Student: How does a nanobody grip a surface that mixes opposite charges with tyrosine rings and exposed backbone? That is the problem posed by this site on a phosphopeptide-binding protein from Bacteroidota.

The target is: MRTLTILFFSALFFSACQNTPKQAEEQMPETPEMKYKVTAFAPSASFPDAKIESMDFSQGKFKFKIGGESYKLGIQTPDADAKMCANSAQGQHIHLIVDNEPYAAKYDAEFDYEIPDGSHYLLAFLSRSYHESIKTTDASKAVKVAIAGNSITESSPIQEPMLFYSRPKGTYTGKAETEKVMLDFYLVNVTLGEDFKVKADINGEEHLLDKWQPYYIEGLPMGENTITLTLVDKDGNPVQSPLNPVSRTFTLQEDPAPGN

The starting nanobody is: QVQLQESGGGLVQAGGSLRLSCAASGRIFSIDLMGWYRQAPGKERELVATIFNQRRTNYADSVRGRFTIARDNAKNTVYLQMNSLNPEDTAVYYCNADLQEITTISSDDYWGQGTQVTVSS

Here is the predicted structure of the unmutated complex.
């Protein structure tokens, strides 16, 4: 049954009113009510010296070297109690993203992993315990790699503008995790503003995001939800970049009943 | 179609012991993390204990010294030995695993259906 084992005012005017009475001239536009409220986070705990010093993948094993004194894997982020979204009880972790796949959360700097042979985009970044990426450049590795025999055989920096989808992912259970859901994404080689934006299509409702920061999404229904992220230019056209757009389904559910 | 199956819950008197088991089945490439969470009536789900593939363990303060987590990687099974139980340990206990399926290039969290532990005074 369960993987854990869900201001604009609408004023109704008819747009086809064409008549001599002044109602045609005074037709008020209908403002669609947005189903989903999307609001920016307040600033989060900072880790200015956090660094991924190296990332190696050989014979099916990742090995990371994490630098800096302010950030440690496996502990709670100091401001986690102030966040109104899902938080990992395991603490701070690495988000590992291969191509358009959902991230993997890793709480050790070494772990077994499988990546098929061929060319891949590989992103790793340090994450706060509530899954918000640390967005300083040193806290990430963003590379294009050649994989053979579960080993990196070639690696080069990503040169293209790219968007990676991070959260939401998987299944959220209970009020504390479902009332507000964090949207977080990772940008490489692009700055948002007037010239570039991220379009978030939430269950068919479009939101344009012009700042690289996490957002709360409220109003999501229980059950399956879909968010598609598209890096777009100032005219709203998709940027011609690898792996753009990216779509993810995720599930909201209530707490399971006690006992079974 | 990975499944986690808990067993070993039940009713026990205060001061007693129980051992929970959870086996992961399906087309699994690797398991990084296994663990136990619990949810008491009217409370949010909370971490009890976790164990990583490299045997590093983490325990909630409320259970440290009383509970022991162990895993058998050959059986893809995690155990929770619960000693010196008290009524505040009464909850549904959920197994959790972070694992990579053979058919995917990412890992994900999986949850069991839960097993009831009831500690009578």

Tutor: It has to match each kind of group without crowding the others. All structures and outcomes here are computed, so experiments might show different effects on binding. Numbering runs sequentially along each chain, with no antibody scheme.

Student: In the nanobody's CDR2, F52 rests against target Y107 and D108. What does F52->Y do?

Tutor: It performs about the same in silico, so F52 stays. Tyrosine adds contact with target Q90 and a hydrogen bond to the Y107 backbone, but CDR3 contacts lost elsewhere may offset that.

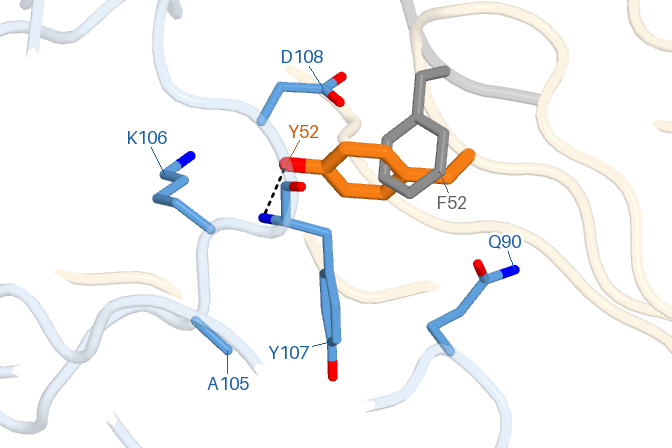
F52->Y near target Q90, Y107 and D108, with the old side chain gray, the new one orange and target residues blue. Only one of the repeated predictions is pictured each time, with dashes for its possible hydrogen bonds; the text goes by what most predictions agree on, which may be fewer bonds.

Student: L33 in CDR1 leans on target Q90. How about L33->A?

Tutor: That is computed to be strongly favorable and becomes the working design. Alanine makes no steady target contact in this model, so the benefit may come from removing a bulky hydrocarbon beside a polar glutamine.

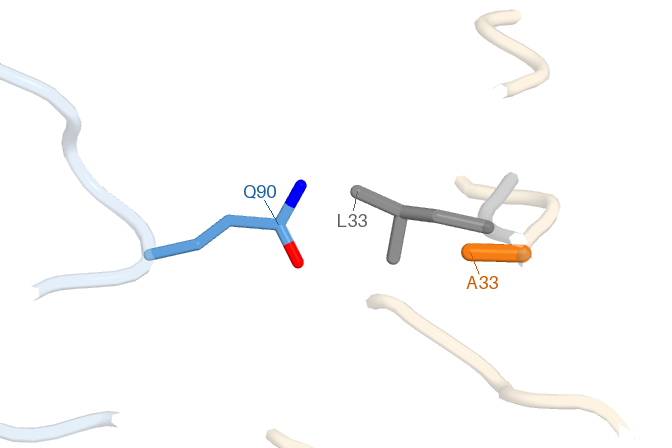
L33->A beside target Q90.

Student: Its neighbor D32 forms a salt bridge with target K106. What happens with D32->N?

Tutor: The design underperforms badly in silico, and no reliable pose emerges. Asparagine keeps the size but loses the charge, suggesting that pairing with the lysine matters.

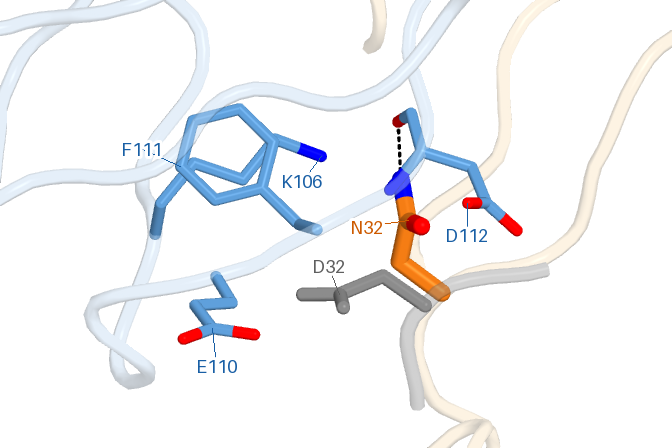
D32->N with target K106 and D112.

Student: N53 in CDR2 hydrogen-bonds to target D112. And N53->E?

Tutor: It is computed to be very unfavorable, and the nanobody cannot be placed with confidence. Glutamate could be repelled by the aspartate, or simply be too long.

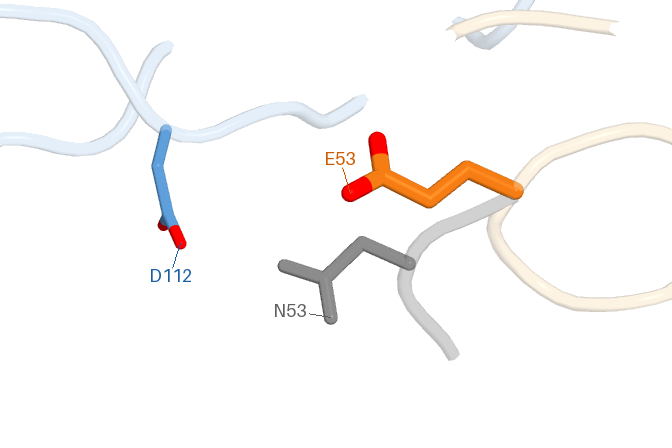
N53->E near target D112.

Student: S106 in CDR3 only grazes target E101, P102 and Y113. What about S106->G?

Tutor: This underperforms the working design by a wide margin in silico. Glycine brushes the same region, but the pose shifts, breaking the salt bridge from nanobody D98 to target K106 and the contacts of nanobody Q100 with target E114. Glycine may make the loop too flexible.

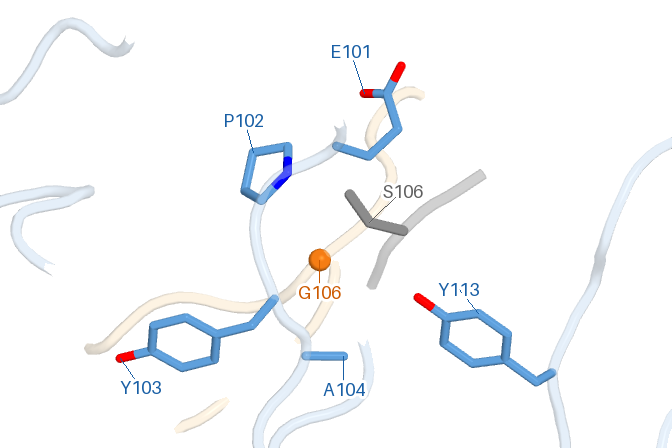
S106->G near target E101, P102, Y103, A104 and Y113.

Student: Q54 in CDR2 has only slight contact with target K61. How does Q54->S fare?

Tutor: It outperforms in silico and joins A33 in the working design. The pose shifts, and S54 hydrogen-bonds to target D108 through both backbone and side chain. A short hydroxyl side chain plausibly suits that carboxylate. Nanobody F29 also gains contact with target D112, although the D98 salt bridge disappears.

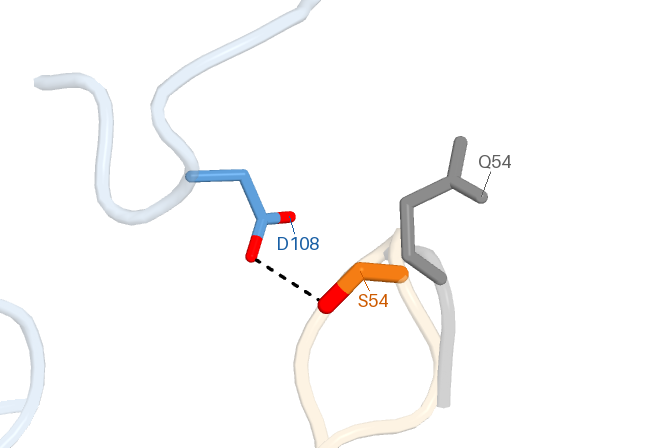
Q54->S at target D108, with the old nanobody laid onto the new pose.

Student: In this pose, nanobody S106 sits against target P102. What does S106->G do here?

Tutor: Again it is computed to be highly unfavorable. Glycine only skims P102, while nanobody I105 loses its contact with target V98 and its backbone hydrogen bond to target Y113. That fits a loop less able to hold its shape.

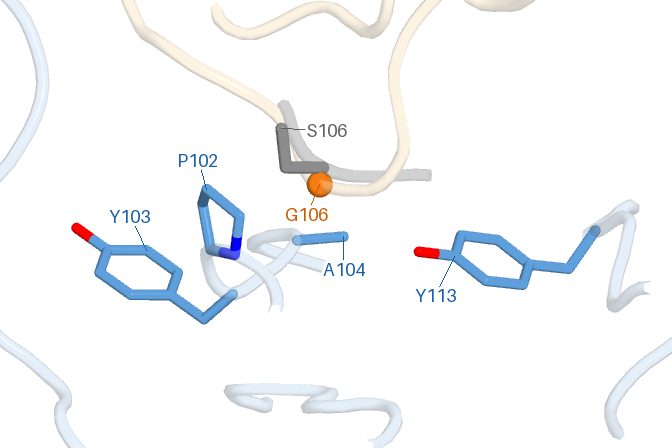
S106->G with target P102, Y103, A104 and Y113.

Student: N58 in CDR2 hydrogen-bonds to the backbone of target G74. What comes of N58->Y?

Tutor: The design plainly underperforms in silico. Tyrosine finds no lasting contact, so it probably gives up the bond for nothing in return.

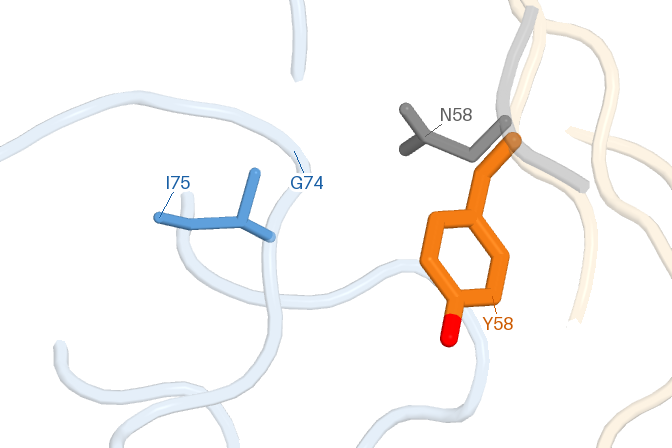
N58->Y near target G74 and I75.

Student: M34 in CDR1 makes marginal contact with target Q90. And M34->S?

Tutor: The substitution is computed to be favorable, and the working design now carries L33->A + Q54->S + M34->S. Serine stays just as marginal to Q90, so the contacts don't explain the gain.

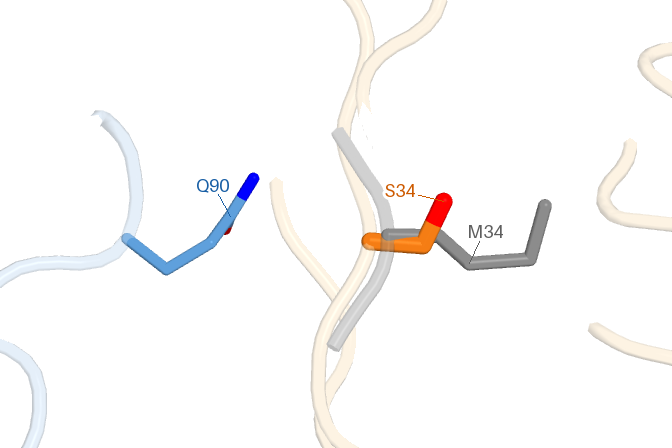
M34->S near target Q90.

Student: Nanobody S106 still rests on target P102. How does S106->L compare?

Tutor: It comes out about level in silico, and serine stays. Leucine keeps P102 and reaches target K169 and G170, but nanobody I105 loses its V98 contact and Y113 hydrogen bond. The position seems to tolerate bulk better than having no side chain.

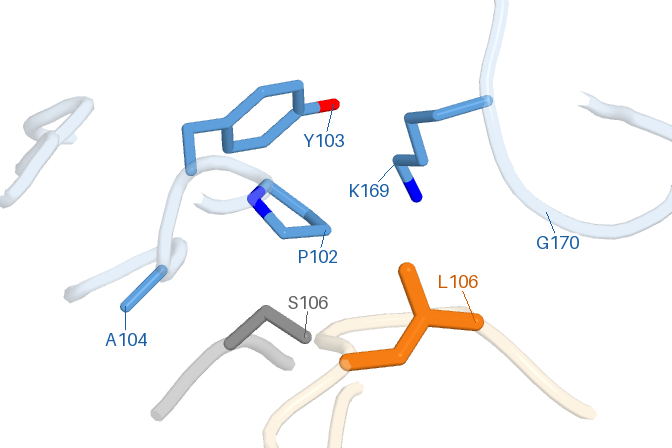
S106->L with target P102, K169 and G170.

Student: What about S34->K, where the nanobody's serine lies just within reach of target Q90?

Tutor: That is computed to be markedly unfavorable. Lysine makes no steady target contact, the pose shifts, and nanobody D98 lets go of target Y107. This position usually points into a nanobody's core, where a charge could disturb the neighboring loops.

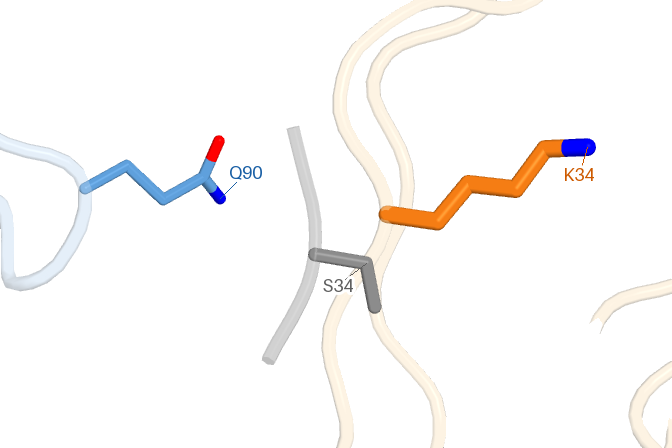
S34->K near target Q90.

Student: S107 in CDR3 nestles against target A104 and hydrogen-bonds with Y103, A105 and K169. What does S107->L do?

Tutor: In silico, it underperforms severely. Leucine contacts target A104, A105 and K106 and keeps the K169 bond, but the pose shifts and the Y103 and A105 bonds vanish. Serine's small size and hydroxyl probably let the loop lie close to the target backbone.

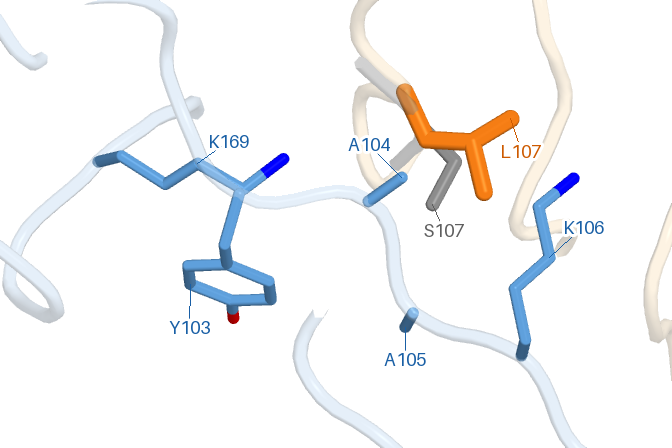
S107->L with target Y103, A104, A105, K106 and K169.

Student: F29 in CDR1 lies across target D112, Y113 and E114. How about F29->Y?

Tutor: It is computed to be strongly unfavorable. Tyrosine only brushes those residues, and nanobody Q100 and I105 lose contacts with target Y113. There may be no room for the added hydroxyl.

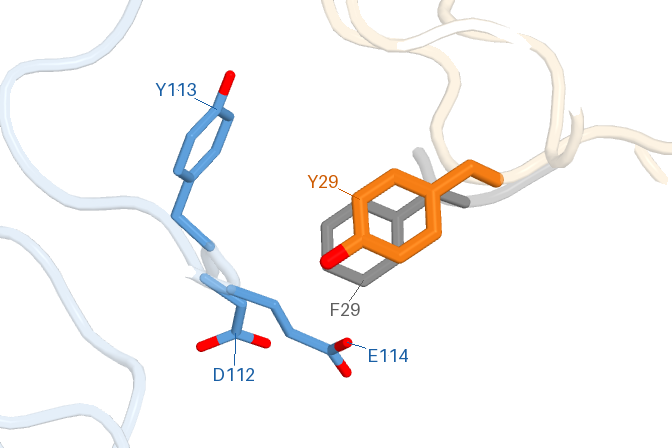
F29->Y with target D112, Y113 and E114.

Student: Nanobody N53 now bonds to target D108 through its backbone. What happens with N53->K?

Tutor: This design underperforms heavily in silico. The backbone bond survives, but lysine gains no salt bridge, and nanobody F29 loses target Y113 and E114. Since glutamate also fares poorly, length or shape may matter more here than the sign of the charge.

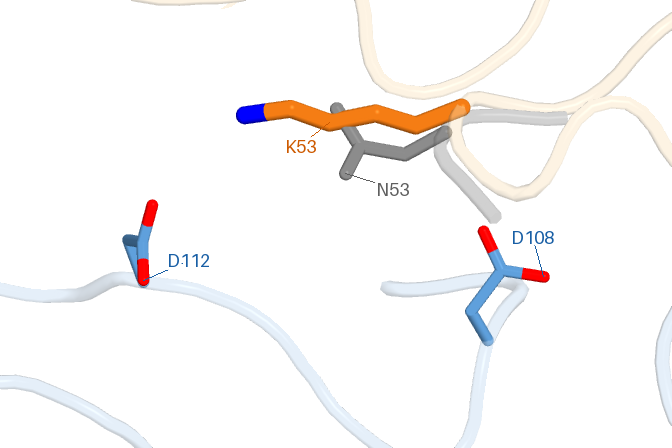
N53->K near target D108 and D112.

Student: Which design is best overall?

Tutor: The one carrying L33->A + Q54->S + M34->S. It far outperforms the starting nanobody in silico, and its interface is predicted with confidence.

Its sequence is: QVQLQESGGGLVQAGGSLRLSCAASGRIFSIDASGWYRQAPGKERELVATIFNSRRTNYADSVRGRFTIARDNAKNTVYLQMNSLNPEDTAVYYCNADLQEITTISSDDYWGQGTQVTVSS

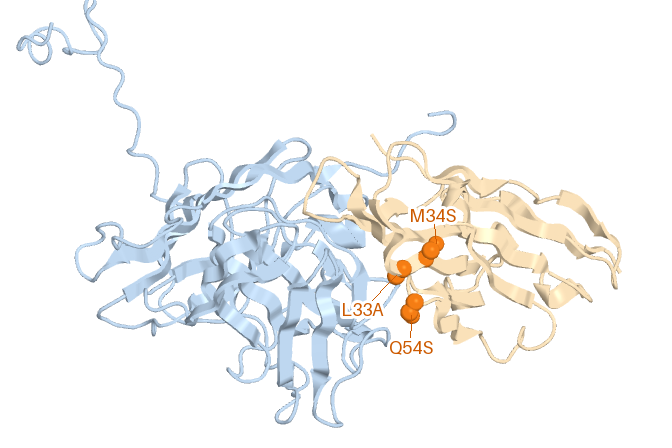
The final complex, with the target pale blue, the nanobody pale orange and the side chains that differ from the start as orange spheres.

Student: So what does this target want from a binder?

Tutor: In CDR1, the predictions favor phenylalanine at 29 against target D112 to E114, a negative charge at 32 for target K106, alanine at 33 beside target Q90, and serine at 34. In CDR2, they favor an aromatic ring at 52 against target Y107, compact polar residues at 53 and 54 along target D108, and asparagine at 58. In CDR3, they favor serine at 107 against the target backbone, with serine or leucine at 106.

Other modelled contacts go untested by substitution. Nanobody R56 pairs with target D108, and the nanobody's own D108 with target K169. Nanobody I105 covers target V98 and Y113, while framework Y37 hydrogen-bonds to target Q90.

The predictions argue against neutralizing D32, long charged side chains at 53, lysine at 34, glycine at 106, leucine at 107, and tyrosine at 29 or 58. Every computed gain here comes from making a side chain smaller.